Client: My target is a cyanophage baseplate Pam3 plug gp18 domain-containing protein from Paenibacillus, possibly just one domain: MYRLNINKAAVPYRFEVVIANVRYQWEIRYNDMFDFFTVDLSTGGEVLVVGEPLVYGSSLFQSMGDERFPRFTITPLDQSGIVETVTWGTLQETVFLEVEP

My starting binder is this antibody Fv: VH: EVQLVESGGGLVQPGGSLRLSCAASGFTFDLYSMSWVRQAPGKGLEWVASIKIKDGTTDYADSVKGRFTISADTSKNTAYLQMNSLRAEDTAVYYCARSDQLLHYFDLWGQGTLVTVSS VL: DIQMTQSPSSLSASVGDRVTITCRASQDIRLWLAWYQQKPGKAPKLLIYSADYLQSGVPSRFSGSGSGTDFTLTISSLQPEDFATYYCQQNRNYPLTFGQGTKVEIK

In silico complex, binder last:
Amino acid sequence: MYRLNINKAAVPYRFEVVIANVRYQWEIRYNDMFDFFTVDLSTGGEVLVVGEPLVYGSSLFQSMGDERFPRFTITPLDQSGIVETVTWGTLQETVFLEVEP
Amino acid sequence: EVQLVESGGGLVQPGGSLRLSCAASGFTFDLYSMSWVRQAPGKGLEWVASIKIKDGTTDYADSVKGRFTISADTSKNTAYLQMNSLRAEDTAVYYCARSDQLLHYFDLWGQGTLVTVSS
Amino acid sequence: DIQMTQSPSSLSASVGDRVTITCRASQDIRLWLAWYQQKPGKAPKLLIYSADYLQSGVPSRFSGSGSGTDFTLTISSLQPEDFATYYCQQNRNYPLTFGQGTKVEIK
Repeated sequence: MYRLNINKAAVPYRFEVVIANVRYQWEIRYNDMFDFFTVDLSTGGEVLVVGEPLVYGSSLFQSMGDERFPRFTITPLDQSGIVETVTWGTLQETVFLEVEP
Repeated sequence: EVQLVESGGGLVQPGGSLRLSCAASGFTFDLYSMSWVRQAPGKGLEWVASIKIKDGTTDYADSVKGRFTISADTSKNTAYLQMNSLRAEDTAVYYCARSDQLLHYFDLWGQGTLVTVSS
Repeated sequence: DIQMTQSPSSLSASVGDRVTITCRASQDIRLWLAWYQQKPGKAPKLLIYSADYLQSGVPSRFSGSGSGTDFTLTISSLQPEDFATYYCQQNRNYPLTFGQGTKVEIK
């Protein structure tokens, strides 16, 4: 139900999002040669990850025991289950970044 | 200091109009959603309306659709609730509340402002 | 619409008691549930979000559990400041809906 919305037409770009009272900085990039997106994540000026790919069905920022990362899962998914790839043509069309506790 | 302050409540006759304001301070306003939640005297909590500040997306309870309008002015860090065609059952304390845009729980509330609709 | 039903509507308890309040959703809300505390004349205060995550600054005697349709708020040892009304709220779908409240009173 709840989604982190991306303006894919504006990539590369930076935006801020608050998750459970922690302010994160996201930078979204698109690789047009291989048709995929990546995310850089930072908080408080500290870089947490660089170049994390958006992969269908894989939760972002899986880092066991590192409390600096968001506690909640953010996963690229198509709720209909028909589309199983994250590409320019699918992101924000049928595949969305779904947020789950 | 992080806070929300409501204003604009008062006594109004049925069919009248009133505008509530919710002034926000101490946080980055457009990273959040703002909501109005009301509580009739001696009753529970009822969600009224929400707005995602960044994109302007709104949602309303069925009981107020077509009569109430939620809006925000980012230059003033203020959310508003325009209430038209007021009815006796709209009598309540109106709280503004903040949520992040992803999780939609209300982590900051104002003190509330009383709206009384009676003849 | 998702209806939220709390039980009991009220209870009387003594300081030191273990208090349990339940909340039932009319549809599966997975973990999209919050608990609030409200004292007379005051705004609600967030206690628990996402069913079992304790909000910052909330005493550890408060805990939440459950998933799907059945949820529980527990106060492990009731303190004088805990006499209040407690509300659950689902935030999976609009309209956002609250339980009717549970008033916890001094015995």

Where does it sit?

Consultant: All structures and binding outcomes here are computed predictions, not measurements. H: and L: mark the binder's heavy and light chains, each numbered sequentially; target residues have no prefix.

In CDR-H3, H:Leu102 nestles against hydrophobic Leu4, Val17, Ile19 and Val99, while H:Leu103 meets Ala20 and Phe72. CDR-H1 lies along Glu16, Val18 and Arg23. In CDR-L1, L:Trp32 covers Tyr2 and Val99 through Pro101, and L:Arg30 forms a salt bridge with Glu100.

Client: For the first trial, can the H:L103M, H:Y105V, L:W32E variant out-bind the start?

Consultant: No, it is predicted to fall far short, with no reliable pose. H:Tyr105 only grazes Ala20, but H:Leu103 and L:Trp32 provide substantial packing. Replacing a broad indole with a carboxylate near Glu100 is plausibly costly, though no mutation is isolated.

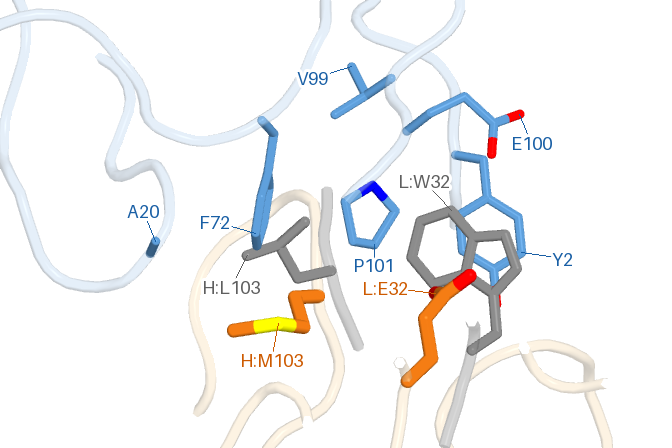
L:W32E and H:L103M, with old side chains gray, new ones orange, and target residues including Tyr2, Phe72 and Glu100 blue. The close-ups each come from a single predicted structure, whose polar contacts are dashed; some don't hold up in repeat predictions, and the text doesn't count them.

Client: Do H:K54E, L:Y53Q and L:L96F make this binder stickier?

Consultant: Yes, stickier in the prediction. In CDR-L2, L:Gln53 hydrogen-bonds to Arg71, where tyrosine only packs. In CDR-L3, L:Phe96 rests against Tyr2, which leucine scarcely reaches. Both the polar pairing and the aromatic packing may help. Position H:54 has no lasting contact either way. Phe72 gains H:Leu102 but loses L:Tyr49 and L:Ser50. All three mutations carry forward as the best design so far.

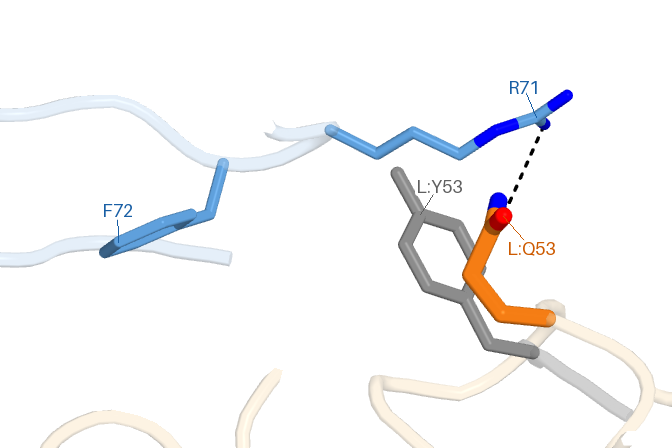
L:Y53Q beside target Arg71 and Phe72.

Client: In the computational model, do L:Q53R and L:N91S tighten or loosen the complex?

Consultant: Neither; modelled binding is about unchanged, so they are not kept. L:Arg53 lies against Arg71 and hydrogen-bonds to its backbone, but the adjacent positive charges may offset that. In CDR-L3, L:Ser91 retains the backbone hydrogen bond to Tyr2. CDR-H3 loses packing with Val17 and Phe72.

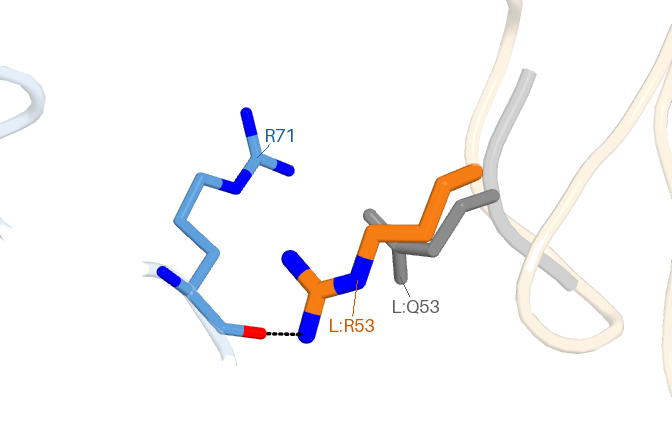
L:Q53R beside target Arg71.

Client: Quick sanity check on H:D100Y, L:Y49F and L:N91F: gain, loss, or wash?

Consultant: A large predicted loss, without a trustworthy pose. In CDR-H3, H:Asp100 hydrogen-bonds to the Ala20 backbone; framework L:Tyr49 leans on Ala20, and L:Asn91 bonds to Tyr2. Aromatic rings might crowd the places those small polar residues occupy.

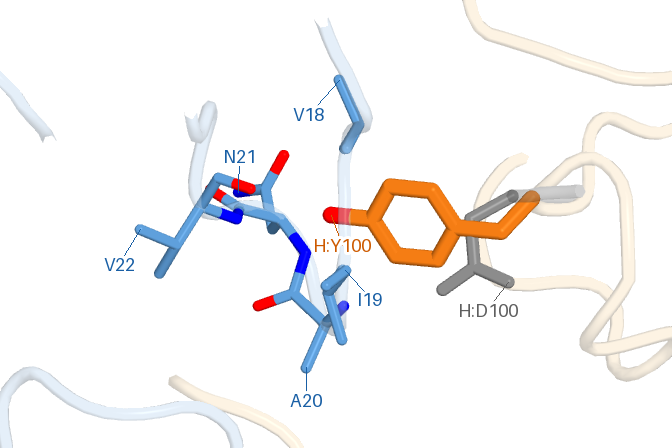
H:D100Y laid onto the earlier design's pose, near target Val18 through Val22.

Client: Do L:S50A and L:N91S make it a weaker binder?

Consultant: No, predicted binding is essentially unchanged, and neither is kept. In CDR-L2, L:Ala50 brushes Pro101 as serine does, and also Phe72. The bond from L:91 to Tyr2 survives, as seems reasonable for a backbone interaction.

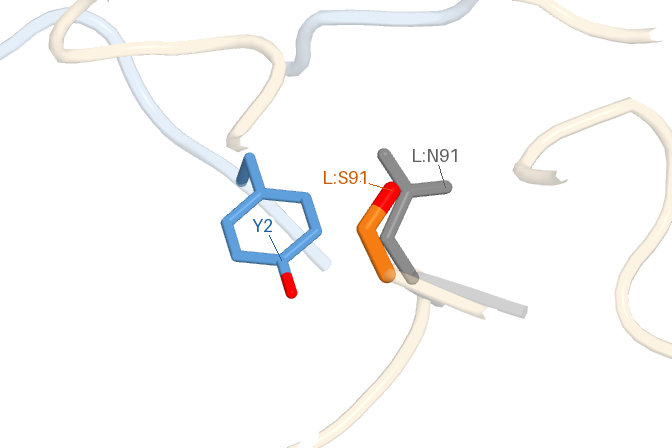
L:N91S beside target Tyr2.

Client: Does the H:Y32H, H:H104L, H:Y105F variant show enhanced affinity over the best design so far?

Consultant: No, predicted affinity is comparable, so it is set aside. H:His32 still meets Val18 and H:Leu104 still meets Tyr2, suggesting some latitude at both positions. H:Phe105 drops faint contacts with Ala20 and Asn21, and H:Leu31 loses Arg23.

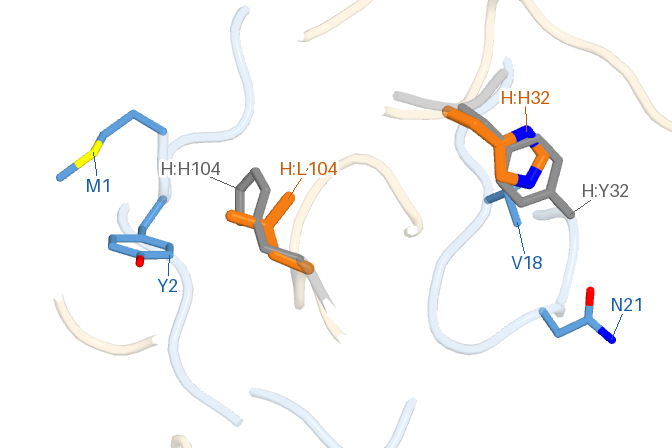
H:Y32H and H:H104L with target Tyr2, Val18 and Asn21.

Client: Can the L:Y49D, L:S50K, L:N93P variant out-bind the best design so far?

Consultant: No, it is expected to fall far short, and its placement is uncertain. The original residues touch Ala20, Pro101 (lightly) and Met1, respectively. New charges may suit those nonpolar neighbors poorly, and proline could distort CDR-L3.

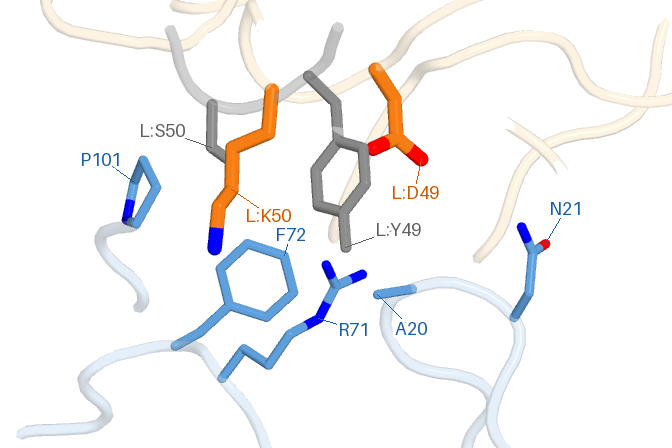
L:S50K and L:Y49D near target Ala20, Arg71 and Pro101.

Client: Do L:R30Y, L:R92Y and L:Y94W make it stickier?

Consultant: No, far less sticky by prediction, with no dependable complex. Tyrosine cannot reproduce the salt bridge from L:Arg30 to Glu100. L:Arg92 and L:Tyr94 only skim Met1 and Tyr2, though changing them might alter the loop's shape.

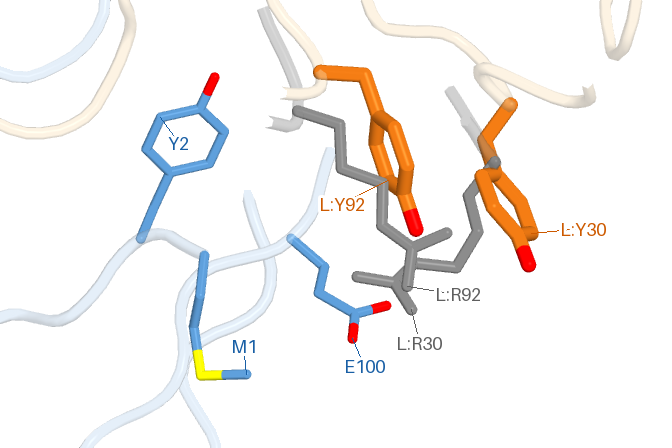
L:R92Y and L:R30Y with target Met1, Tyr2 and Glu100.

Client: Do H:S33A and L:Y94F tighten or loosen the modelled complex?

Consultant: Neither; computed binding stays about level, and they are not adopted. Position H:33, in CDR-H1, makes no consistent contact with either side chain. L:Phe94 still skims Tyr2, though no longer Met1, so the tyrosine hydroxyl appears dispensable.

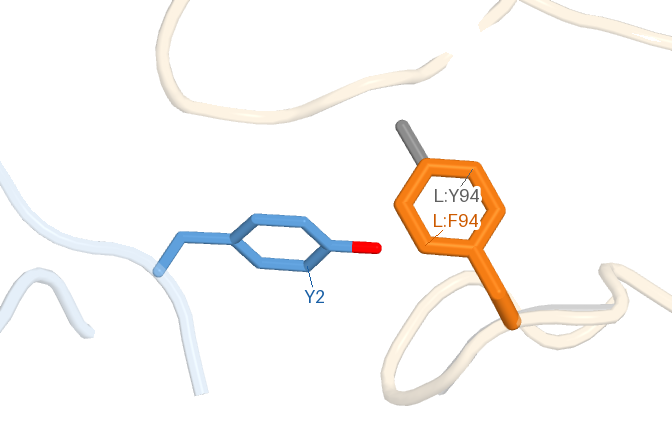
L:Y94F beside target Tyr2.

Client: H:L102W, H:Y105L and L:R30Q: gain, loss, or wash?

Consultant: A heavy predicted loss, with no clear docking arrangement. Tryptophan may be too large for the hydrophobic patch holding H:Leu102. The variant also removes the charge paired with Glu100 and replaces the peripheral H:Tyr105, so the cause is unresolved.

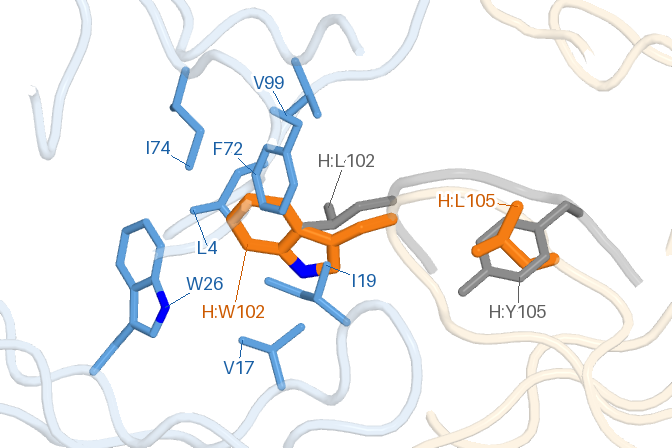
H:L102W and H:Y105L with target residues including Leu4, Ile19, Phe72 and Val99.

Client: Do H:H104F, L:S50Q and L:R92I make it a weaker binder?

Consultant: Yes, much weaker in the prediction, and no convincing pose emerges. H:His104 rests on Tyr2, while L:Ser50 and L:Arg92 touch the target only lightly. Those contacts do not explain so large a drop.

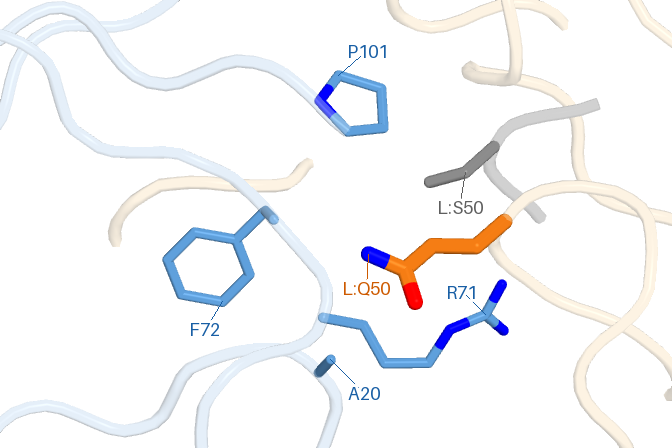
L:S50Q near target Ala20, Arg71, Phe72 and Pro101.

Client: Does the H:T28R, H:L102T, H:L103R variant show enhanced affinity?

Consultant: No, predicted affinity is greatly diminished, leaving the pose undetermined. H:Thr28 hydrogen-bonds to Arg23, which an arginine might repel. Both CDR-H3 leucines face hydrophobic surface, including Phe72, that probably suits a small polar or charged replacement badly.

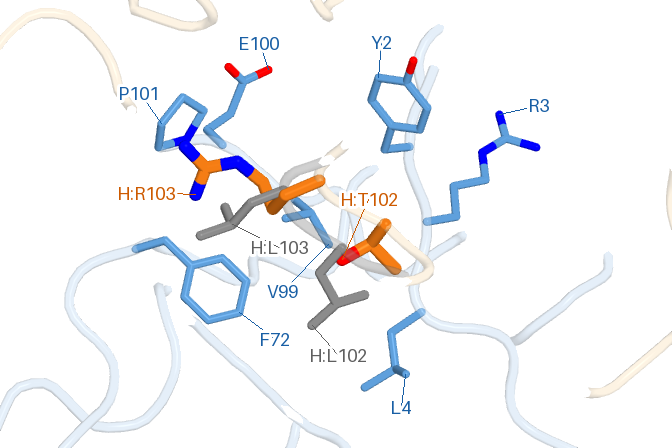
H:L102T and H:L103R laid onto the earlier design's pose, near target Leu4, Phe72 and Val99.

Client: Can the H:L102I, L:Y49N, L:F96L variant out-bind the best design so far?

Consultant: No, its predicted binding falls short. H:Ile102 keeps Leu4, Ile19 and Val99 but misses Val17 and Phe72. L:Asn49 loses Ala20, and L:Leu96 hardly reaches Tyr2. Thinner packing across these sites is a plausible cause.

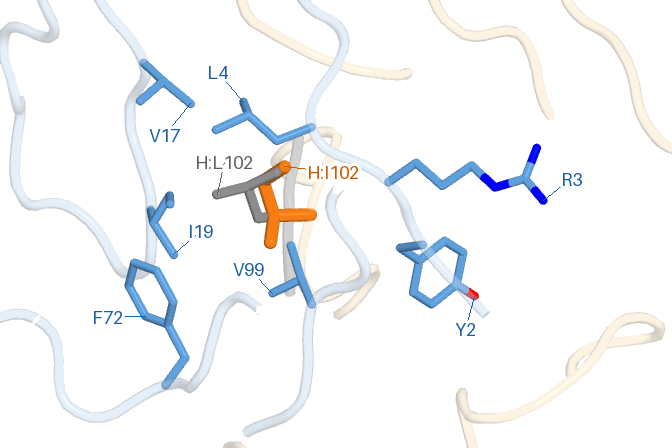
H:L102I among target Leu4, Val17, Ile19, Phe72 and Val99.

Client: Do L:Y49L, L:S50T and L:R92H make it stickier?

Consultant: No, it is predicted to be far less sticky and cannot be placed with confidence. Of the original residues, only L:Tyr49 packs appreciably, against Ala20. Leucine may not substitute for its flat ring, but the contacts leave the size of the loss unexplained.

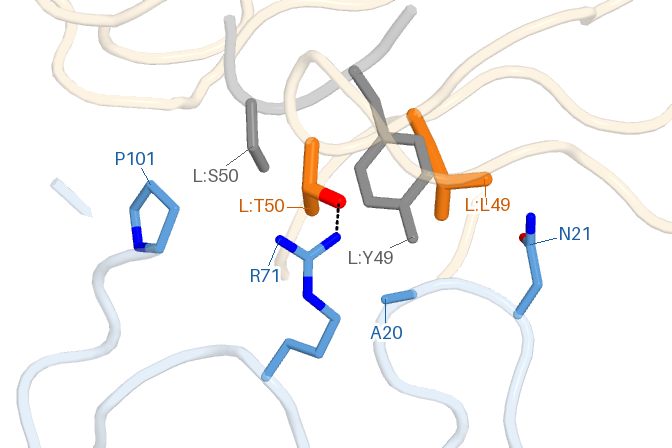
L:Y49L and L:S50T near target Ala20, Asn21, Arg71 and Pro101.

Client: In the model, do H:L102G, L:N93K and L:F96D tighten or loosen the complex?

Consultant: They loosen the modelled complex. H:Gly102 leaves the hydrophobic patch and merely grazes Tyr2, L:Lys93 only brushes Met1, and L:Asp96 loses Tyr2. Tyr2 also trades H:His104, L:Trp32 and L:Asn91 for H:Gln101 and H:Leu103, while H:Asp100 gains a hydrogen bond to the Asn21 backbone. This rearrangement apparently cannot repay the lost packing.

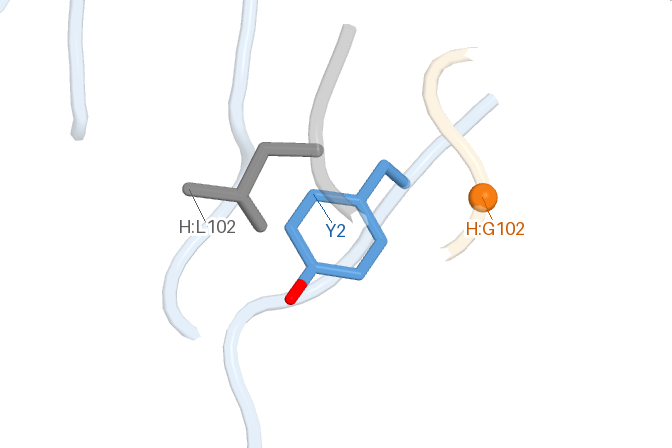
H:L102G near target Tyr2, with the old binder laid onto the new pose.

Client: Quick check on H:L31S, H:L103I and L:R92S: gain, loss, or wash?

Consultant: A large computed loss, with no credible pose. Serine probably cannot span Glu16, Val18 and Arg23 as H:Leu31 does. Isoleucine's branching might disturb the fit of H:103 against Phe72, and the light contact of L:Arg92 with Met1 and Tyr2 may understate its role.

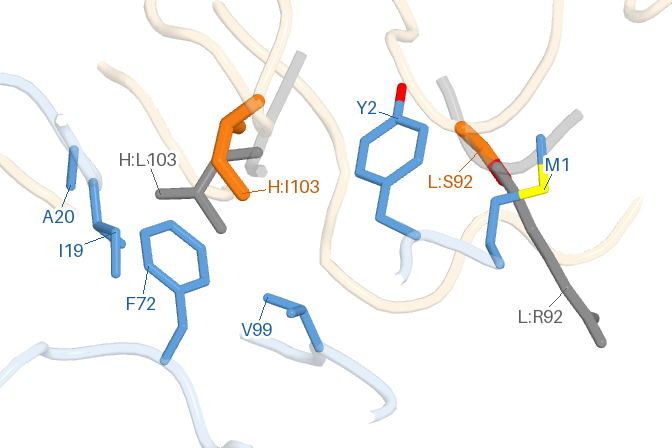
H:L103I and L:R92S with target residues including Tyr2, Ile19 and Phe72.

Client: Do H:Y105F and L:N91T make it a weaker binder?

Consultant: No, a stronger one by prediction, and both carry forward. H:Phe105 gives up faint contacts with Ala20 and Asn21, while L:Thr91 preserves the backbone bond to Tyr2. Asn21 now packs against H:Asp107 and hydrogen-bonds to L:Gln55, although CDR-H3 loses Val17 and Phe72. The benefit may come indirectly from a shifted fit. Neither mutation can take sole credit, and H:Y105F also appears in an earlier tie.

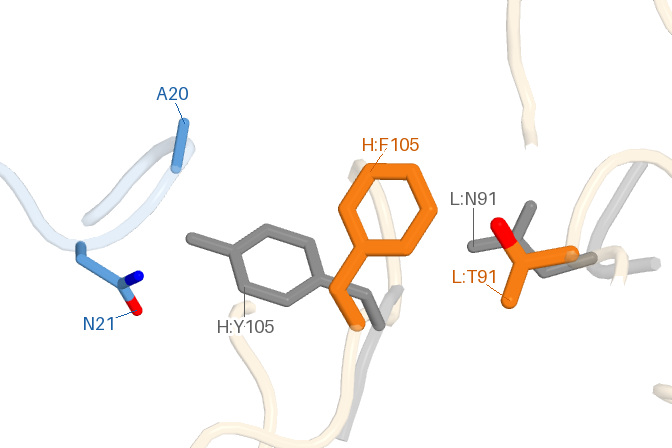
L:N91T and H:Y105F with target Ala20 and Asn21.

Client: Does the L:Q53Y, L:T91N, L:F96Y variant show enhanced affinity over this new best design so far?

Consultant: No, predicted affinity is diminished. L:Tyr53 lies against Arg71 and bonds to its backbone, and L:Asn91 keeps the Tyr2 bond. L:Tyr96, however, scarcely contacts Tyr2, perhaps because its hydroxyl fits poorly. H:Leu103 exchanges Ile19 and Pro101 for Phe72, H:Leu102 regains Val17, and Asn21 swaps H:Asp107 packing for a hydrogen bond with H:Arg98. These mixed changes single out no cause.

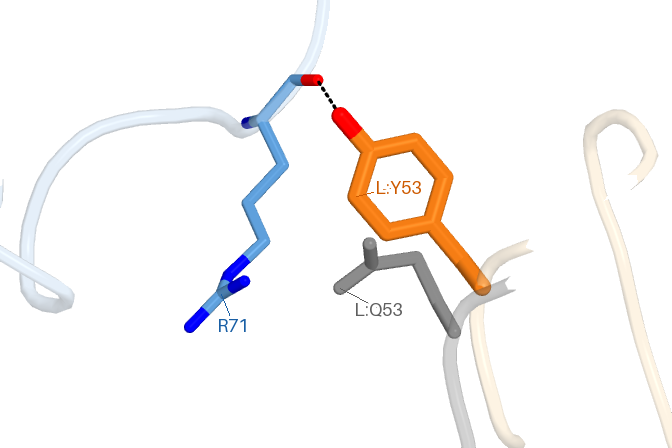
L:Q53Y beside target Arg71.

Client: Which design is best overall?

Consultant: The one carrying H:K54E, H:Y105F, L:Y53Q, L:N91T and L:L96F. It is predicted to bind far better than the start, with moderate confidence in its interface: VH: EVQLVESGGGLVQPGGSLRLSCAASGFTFDLYSMSWVRQAPGKGLEWVASIKIEDGTTDYADSVKGRFTISADTSKNTAYLQMNSLRAEDTAVYYCARSDQLLHFFDLWGQGTLVTVSS VL: DIQMTQSPSSLSASVGDRVTITCRASQDIRLWLAWYQQKPGKAPKLLIYSADQLQSGVPSRFSGSGSGTDFTLTISSLQPEDFATYYCQQTRNYPFTFGQGTKVEIK

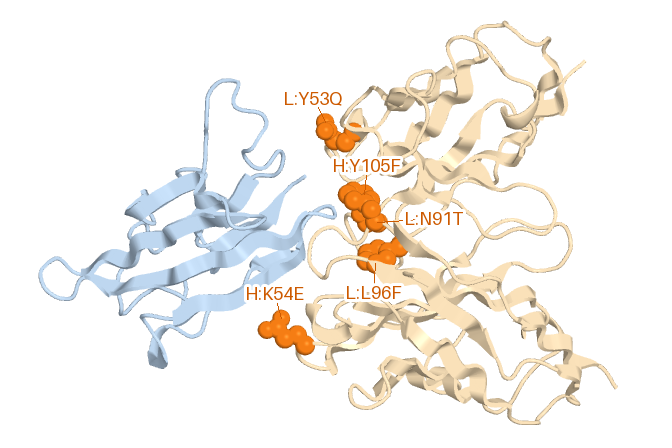
The whole final complex, with the target pale blue, the binder pale orange, and side chains that differ from the start as orange spheres.

Client: What does this target want from a binder?

Consultant: The predictions favor a hydrophobic center with polar partners around it, although grouped mutations make each preference an inference. They favor leucine at H:102 against Leu4, Ile19 and Val99, and at H:103 against Ile19, Ala20 and Pro101. The rings of L:Trp32 and L:Phe96 pack around Tyr2, L:Tyr49 covers Ala20, and H:Leu31 lies across Val18 and its neighbors.

Around that center, they favor a positive L:Arg30 for Glu100 and several hydrogen-bond partners: L:Gln53 for Arg71, H:Thr28 for Arg23, H:Asp100 for the Ala20 backbone and L:Gln55 for Asn21. A small polar residue suits L:91, with threonine faring best alongside H:Phe105. L:Thr91 and L:Arg92 both make backbone hydrogen bonds to Tyr2, and every variant replacing that arginine fares far worse.

The predictions argue against resizing H:102, putting charges into the packed center, replacing L:Tyr49 or giving up the Glu100 salt bridge.